# Designing a minibinder for a HEAT repeat protein

The target was a HEAT repeat domain-containing protein from a Nitrospirota bacterium.

Target sequence: MSLEKLLEDLGGSIGMMRINAAKELGKLGNKSAAGPLLNALKDTNQSVRSNAAYSLAELGASESIQPLILALDDSDDRVRKSAAKALGMLKAKQAVAPLIKATQDPAASVRKCAARSLGQIGDHSALAVLEKACHDPDFFVAKQAQEALRSISS

Starting binder sequence: SKQELLDELAEEVEEAAREFFENDEQDIADFLEGLKIMVAQSGVKLDDKVAKVIAEAVRKLLKEYPPDNAETVVEEAIKQAKKFAGEQ

The predicted pose of the binder on its target:
């Protein structure tokens, strides 16, 4: 599907078409979609916001870092998860403090992605929080925190 | 061997994991590795029949009962496998 058609769908009134377009624009890899995807971070539909967050990281859109930090406070846990993951993919050092906070998110999937992303960013200021996260009651969060510690310490 | 059964179990549930995690390769890999570790540490006696019970439970739970964390899926699948093994 063409860039122009996907951008039209992203700006349209049909929720499912916006959801699909937000995802496919990331796969397409054309950086000119970054602006429209930034607008999609404010979409009323949480699946559009989640896909937009991930797609911005797939595009390497560093201008999305501050909007993605804001998305770490989204009401929907899937959006918070995607934002945490996206910030790690972008290696966003500005996101270290917000991601440290996200390691205490009520959703295990968000805590896991926050720990993974802190490991990907590699800032040593996260070591103490990651050591604590190694004892998270969720098996997958604890495992990811251990892997993140090894990544930073290597 | 036990490791072969664990690897086959992970293979049996991979498609369901791809669907649940929306083809996120890192999330899928994390889930499959975690599944093998949790099953190995569970104390359940793993054989071909038990592995099939676990695989079927994981596939069903990922499809019908999408929890906010994957640990619940694995814990419930192990619980079903222990019940099955105790009935043998």
């Amino acid at each position: 599907m063409s860039l122009e058609k996907l951008l039209e769908d992203l700006g349209g009134s049909i929720g499912m078409m916006r959801i699909n377009a937000a995802k496919e624009l990331g796969k397409l890899g054309n950086k000119s979609a970054a602006g429209p995807l930034l607008n999609a971070l404010k979409d009323t539909n949480q699946s559009v916001r989640s896909n937009a967050a991930y797609s911005l990281a797939e595009l390497g859109a560093s201008e999305s870092i501050q909007p993605l930090i804001l998305a770490l406070d989204d009401s929907d846990d899937r959006v918070r998860k995607s934002a945490a993951k996206a910030l790690g993919m972008l290696k966003a050092k500005q996101a270290v403090a917000p991601l440290i906070k996200a390691t205490q998110d009520p959703a295990a999937s968000v805590r896991k992605c926050a720990a993974r992303s802190l490991g990907q960013i590699g800032d040593h200021s996260a070591l103490a929080v990651l050591e604590k996260a190694c004892h998270d009651p969720d098996f997958f969060v604890a495992k990811q925190a251990q892997e993140a510690l090894r990544s930073i310490s290597s | 061997s036990k490791q072969e059964l664990l690897d086959e179990l992970a293979e049996e549930v991979e498609e369901a994991a791809r669907e649940f995690f929306e083809n996120d390769e890192q999330d899928i890999a994390d889930f499959l590795e975690g599944l093998k570790i949790m099953v190995a540490q569970s104390g359940v006696k793993l054989d071909d029949k038990v592995a099939k019970v676990i695989a079927e439970a994981v596939r069903k739970l990922l499809k019908e009962y999408p929890p906010d964390n994957a640990e619940t899926v694995v814990e419930e699948a192990i619980k079903q496998a222990k019940k099955f093994a105790g009935e043998q």

Every structure and binding effect described here was predicted by computation, and none was measured.

## The aromatic patch and the basic face

The first design combined A70V and E71W in the binder's helix 4, and it was a far poorer predicted binder than the start. A70 had rested against the target's F140. E71 had lain along the target's D138, F139 and F140 and made a hydrogen bond to the backbone of F139. With valine and tryptophan there, the binder could not be placed reliably. The added bulk may have crowded a close fit, although either change could have been responsible. The start remained the working design.

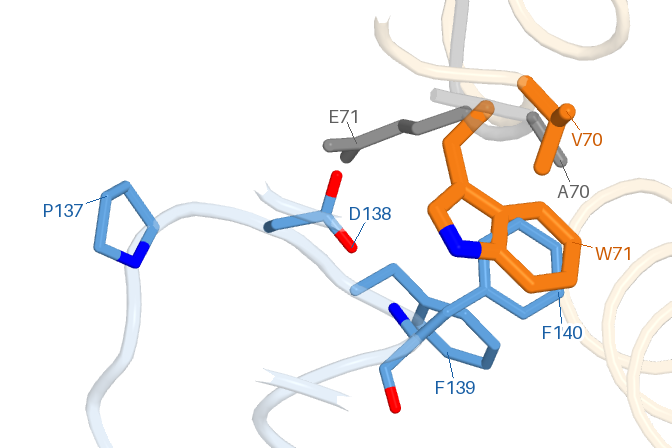
E71W and A70V laid onto the earlier pose near the target's D138, F139 and F140, with old side chains in gray, new ones in orange and target residues in blue. These views use one predicted model apiece and draw its polar contacts as dashes; only those that persist from model to model count as bonds in the text.

Next came Q26E in helix 2, and predicted affinity increased greatly. The neutral glutamine had simply leaned on the target's R116. Glutamate, almost the same shape but negatively charged, kept that packing and formed salt bridges with the target's K85 and R116. Because the change was made alone, the gain belonged to position 26, and the likely reason was that an acid complemented this basic surface. This became the working design.

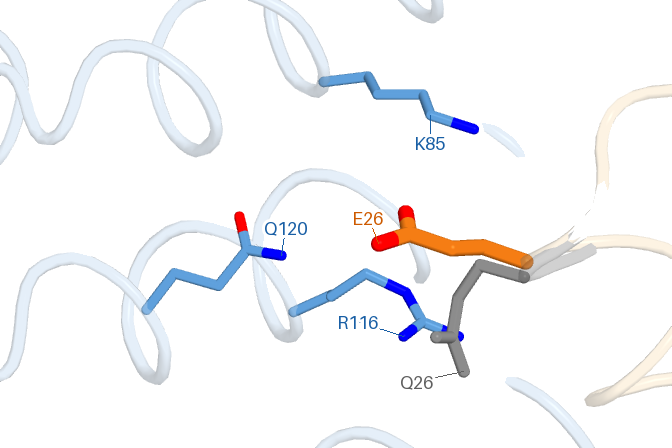
Q26E beside the target's K85, R116 and Q120.

With E26W and I37F, both in helix 2, the modelled interaction got weaker. Tryptophan lay against the target's K112, R116 and Q144, but could not make the glutamate's salt bridges to K85 and R116. I37 had touched the target's F139 and K143, whereas phenylalanine kept only F139. Nearby, the binder's D30 traded its salt bridge with R116 for one with K143, and its E33 came close to the target's like-charged E147. Losing the charge at 26 was a plausible cause, though I37F may have contributed. Neither change was kept.

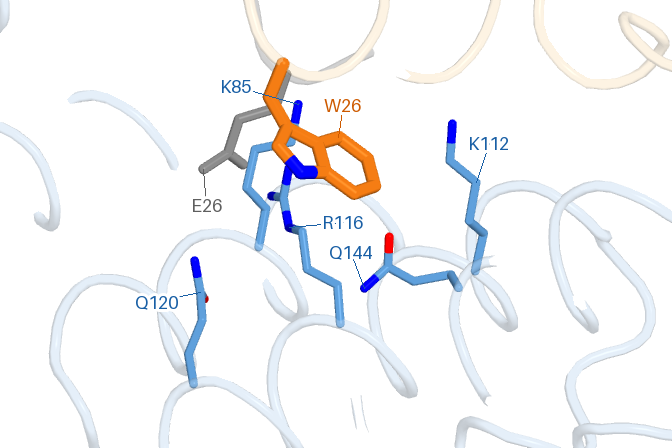
E26W among the target's K85, K112, R116, Q120 and Q144.

The pair E22Y and F31M gave a much poorer predicted binder and was dropped. E22, in a binder loop, had only grazed the target's K23, while F31 in helix 2 had packed against the target's F140. The new complex had no dependable arrangement. Methionine is hydrophobic, but it is flexible and lacks a flat ring to set against another phenylalanine. That made F31M the likelier cause, although the two changes were not separated.

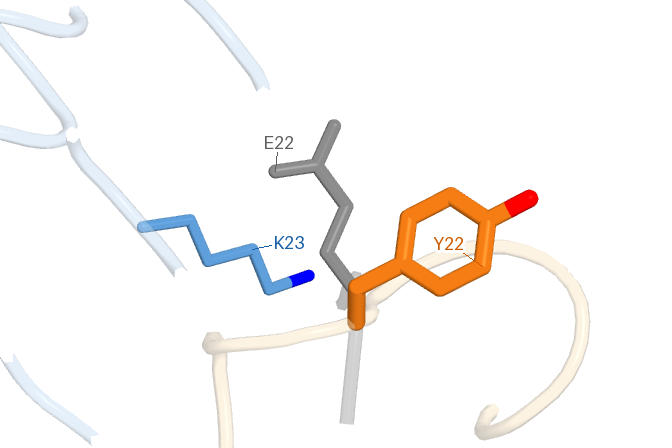
E22Y laid onto the earlier pose near the target's K23.

## The loop before helix 4 and the core of helix 2

Predicted affinity fell sharply when G34Y was combined with D68I, and the working design stayed as it was. The binder's G34, in helix 2, had been just within reach of the target's F139, F140 and K143, where a tyrosine might not have had room. Its D68, in the loop before helix 4, had nestled against the target's A107 and A108, with hydrogen bonds to the backbone of A108 and S109 and to the S109 side chain. An isoleucine side chain cannot make such bonds. No convincing binding mode emerged, so neither explanation could be checked.

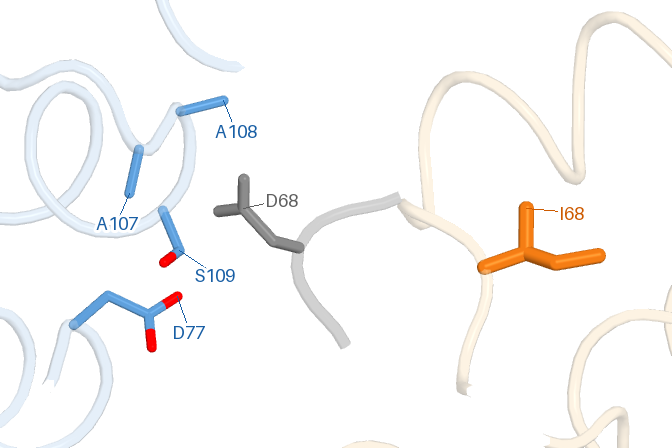
D68I laid onto the earlier pose near the target's D77, A107, A108 and S109.

R59Q, in the binder's helix 3, left predicted affinity about the same. Neither the arginine nor the glutamine made lasting contact with the target, so removing this positive charge apparently mattered little to the interface. The change was not carried forward.

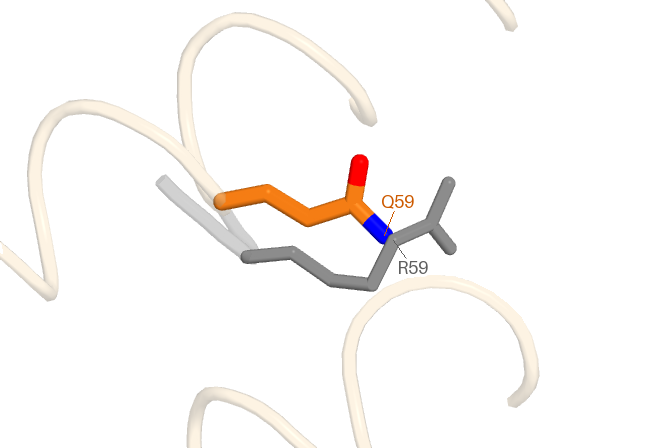
R59Q, with no target residue close enough to be drawn.

Another design paired G34A with D68Q, and the modelled interaction got far weaker. Alanine added only a methyl group beside the target's F139, F140 and K143. Glutamine could still form hydrogen bonds, and it removed a negative charge that had sat near the target's D77. Even so, the binder found no reliable position. Perhaps position 34 had no room for any side chain, or perhaps the bonds to the target's A108 and S109 needed the short reach of aspartate. Both changes were discarded without showing which mattered.

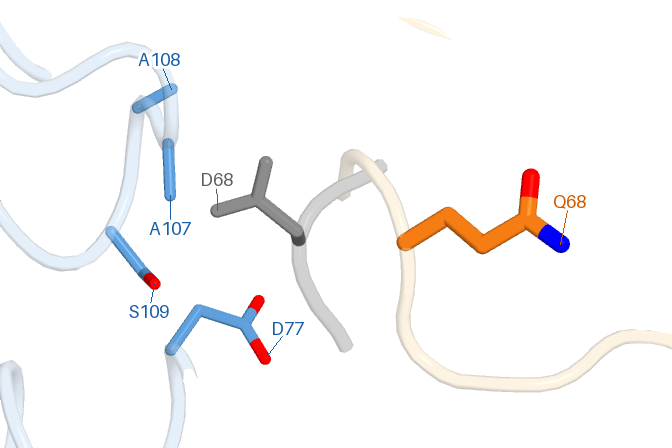
D68Q laid onto the earlier pose beside the target's D77, A107, A108 and S109.

D27E in helix 2, together with E71I, made a poorer predicted binder. In the working design D27 had formed salt bridges with the target's K81 and K112, and the longer glutamate kept only K112. Isoleucine at 71 still touched the target's D138 and F140 and no longer set an acid next to D138, but it lost the packing on F139 and the hydrogen bond to that residue's backbone. The binder's M38 also came away from F140. Each change gave up a polar contact, so either could have explained the decline, and neither was retained.

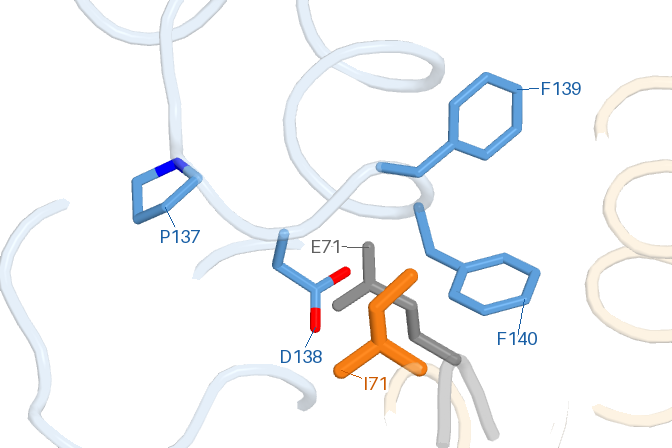
E71I beside the target's P137, D138, F139 and F140.

When D27E was combined with G34P, predicted affinity decreased steeply, and this design too was set aside. The contacts of D27 with the target's K81 and K112 could not be followed into the new complex, whose arrangement was uncertain. Since D27E had still allowed a defined complex in the previous design, suspicion fell mainly on G34P. Proline lacks the backbone NH that a helix needs, and it may have distorted helix 2 just where it passed the target's F139 and F140.

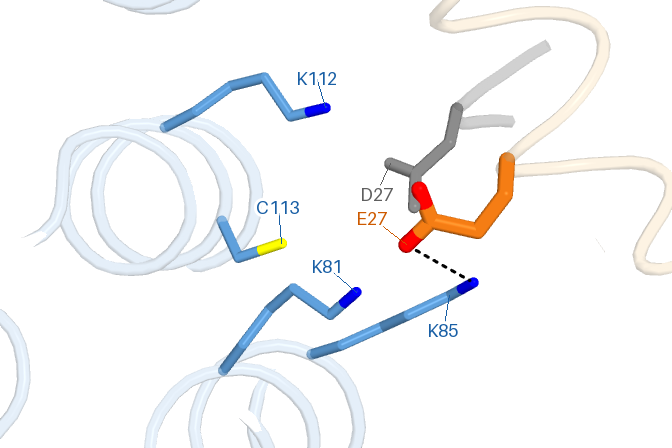
D27E near the target's K81, K85, K112 and C113.

On its own, D27W produced a far poorer predicted binder and was rejected. A small acid that had paired with the target's K81 and K112 became a large neutral ring system, and the binder no longer docked in a trustworthy way. Position 27 was therefore sensitive in its own right. Lost charge pairing, crowding or both could have been the reason.

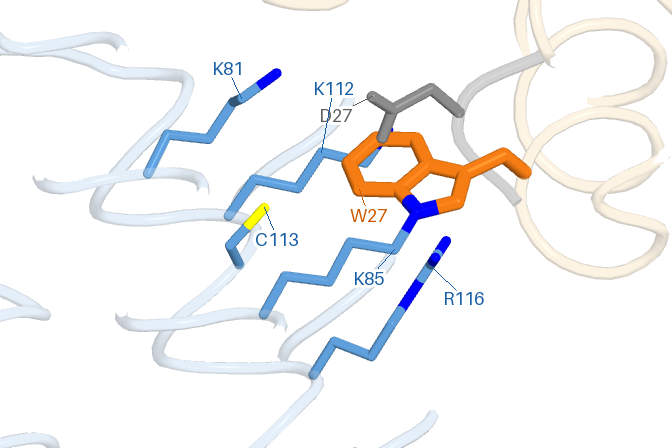
D27W among the target's K81, K85, K112, C113 and R116.

The modelled interaction also got much weaker with the single change M38E in helix 2, which was not kept. Methionine had covered the target's F139 and F140, and with glutamate no credible complex was found. A charged group is costly to strip of water, and these aromatic rings probably offered it nothing in return. Thus the same amino acid that had suited position 26, opposite lysine and arginine, did not suit position 38.

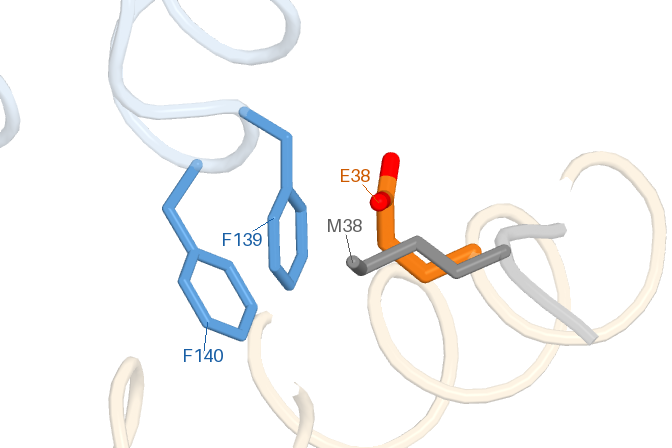
M38E next to the target's F139 and F140.

## Helix 4 and the edges of the interface

K2L and E71N were introduced together, and predicted affinity increased by a large margin. Position 2, in the binder's helix 1, stayed clear of the target with either residue. At 71, asparagine kept the packing on the target's D138 and F140 and the hydrogen bond to the F139 backbone, while giving up the packing on F139. Being neutral, it also removed the like-charge pairing with D138. Elsewhere, the binder's D30 was no longer close to the target's E147.

The contacts pointed to E71N, although it was never tested without K2L. That reading fitted the other residues tried at 71, since isoleucine and tryptophan also removed the charge but lacked asparagine's compact, hydrogen-bonding amide. Both changes entered the working design.

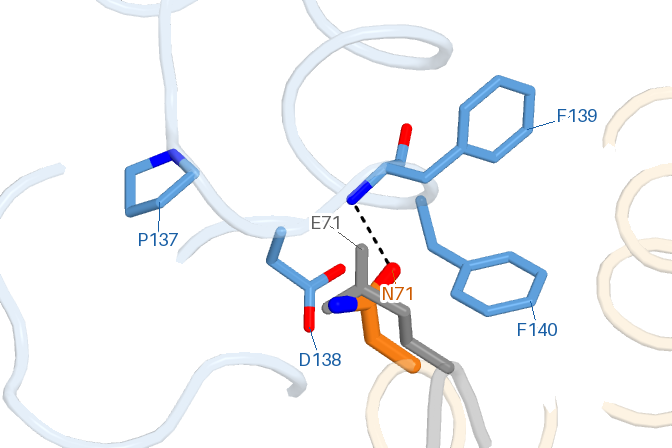
E71N beside the target's P137, D138, F139 and F140.

A design carrying E15P in helix 1 and E56K in helix 3 was about as good a predicted binder as the working design. Neither position engaged the target before or after, which may be why a proline and a charge reversal passed unnoticed. This did not show that proline was harmless to the stability of the helix. The pair was not adopted.

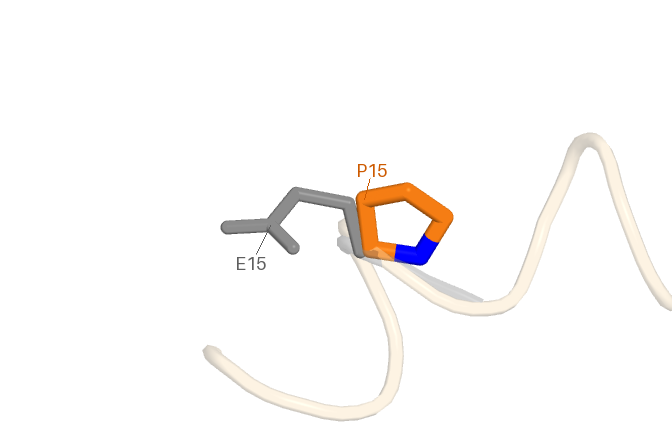
E15P, with no target residue near enough to be shown.

Exchanging acids through D24E and E26D left the modelled interaction essentially unchanged. At 24, in the binder loop before helix 2, glutamate paired with the target's K85 just as aspartate had. At 26, the shorter aspartate lost the packing against the target's K85 and R116 but kept its salt bridges to both. Charge seemed to matter more than length at these positions, in agreement with the glutamine and tryptophan results at 26. The working design retained D24 and E26.

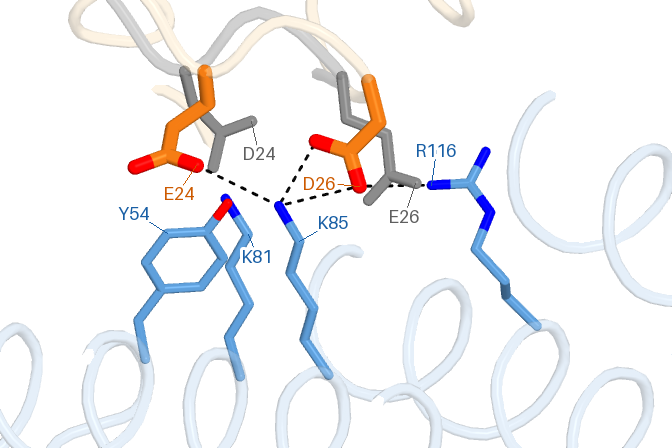
E26D and D24E near the target's Y54, K81, K85 and R116.

Predicted affinity held steady with N69G, and the change was left out. Although this loop position lay between the binder's D68 and A70, both of which touched the target, neither asparagine nor glycine made a persistent contact. Being next to interface residues in sequence did not make it part of the interface.

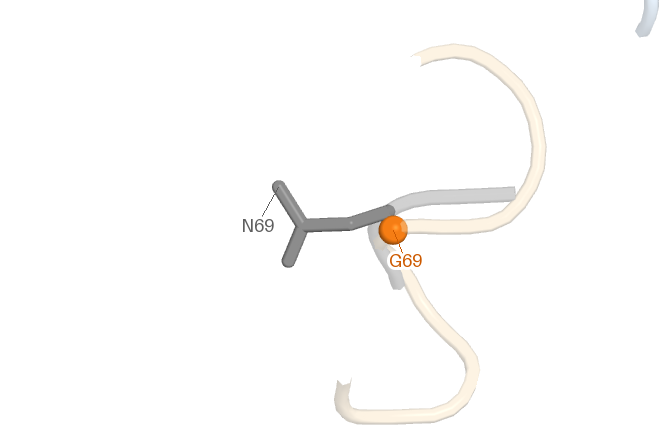
N69G, with no target residue within drawing distance.

R18Q in helix 1 and L62M in helix 3 together gave a better predicted binder. Neither position was in regular contact with the target, before or after, but the binder's D24 gained a salt bridge with the target's K81. A small shift in the binder's packing, or the removal of a positive charge from a protein facing a basic surface, might have helped. The contacts did not establish the cause or say which change mattered. This became the working design.

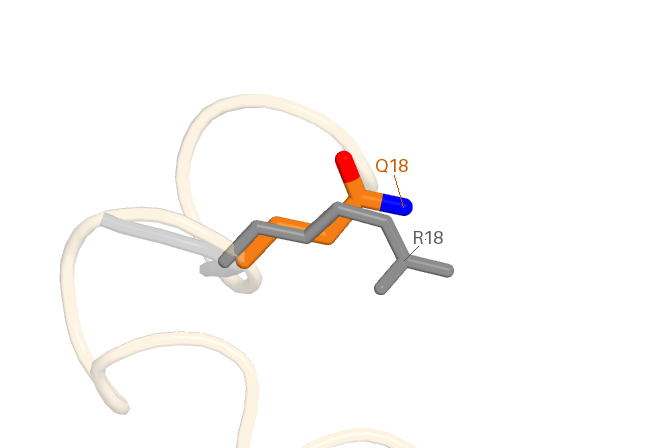
R18Q, with no target residue close enough to appear.

With E33D and L35Y in helix 2, the modelled interaction was neither clearly stronger nor clearly weaker. E33 had only skimmed the target's K143. Aspartate formed a salt bridge with it, but also sat near the target's negatively charged E147, so attraction and repulsion may have cancelled. Tyrosine at 35, like leucine, made only marginal contact with the target's F140. Neither change was taken up.

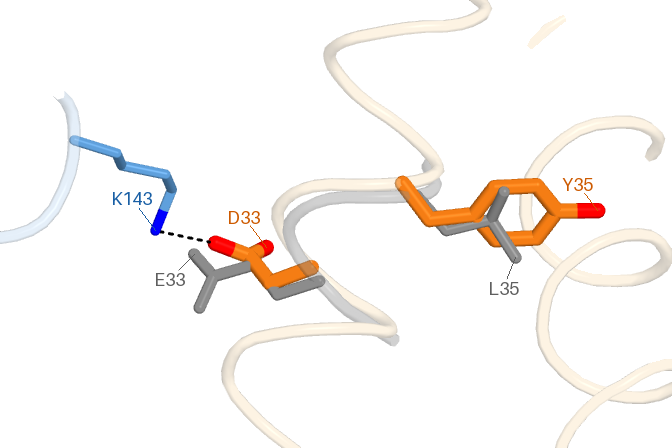
E33D and L35Y near the target's K143.

## The whole interface

The best design overall carried K2L, R18Q, Q26E, L62M and E71N. It was a far better predicted binder than the start, and its interface was modelled with confidence.

Final binder sequence: SLQELLDELAEEVEEAAQEFFENDEEDIADFLEGLKIMVAQSGVKLDDKVAKVIAEAVRKLMKEYPPDNANTVVEEAIKQAKKFAGEQ

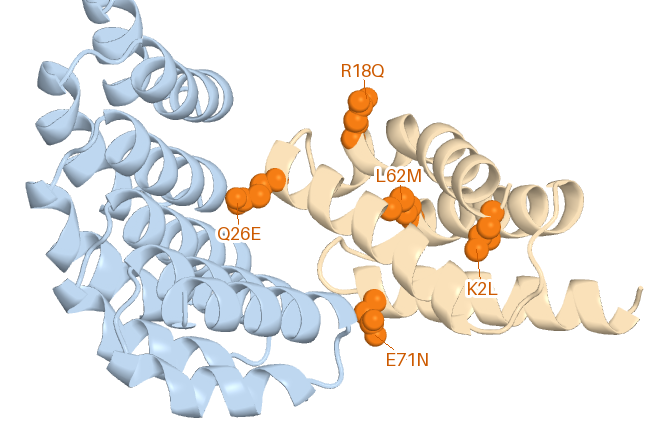
The whole final complex, with the target in pale blue, the binder in pale orange and the side chains that differ from the start as orange spheres.

The predictions favored acids opposite the target's basic face. The binder's D24 paired with K81 and K85, E26 with K85 and R116, D27 with K81 and K112, and D30 with K112 and R116. Either acid appeared acceptable at 24 and 26, whereas aspartate was the best-supported choice at 27.

Opposite the target's F139 and F140, the predictions favored close nonpolar packing from the binder's F31, I37, M38 and A70, with glycine kept at 34. They also favored short polar side chains that could reach the target's backbone: D68 at A108 and S109, and a neutral N71 at F139, beside the acidic D138. Apart from M38, the evidence for these residues came from contacts and paired changes, so their individual importance was less certain.

The changes most clearly disfavored were a bulky neutral residue at 27 and an acid at 38. More tentatively, the predictions argued against any side chain at 34, replacing F31 or D68, losing the charge at 26, and putting an acid or a hydrophobic residue at 71.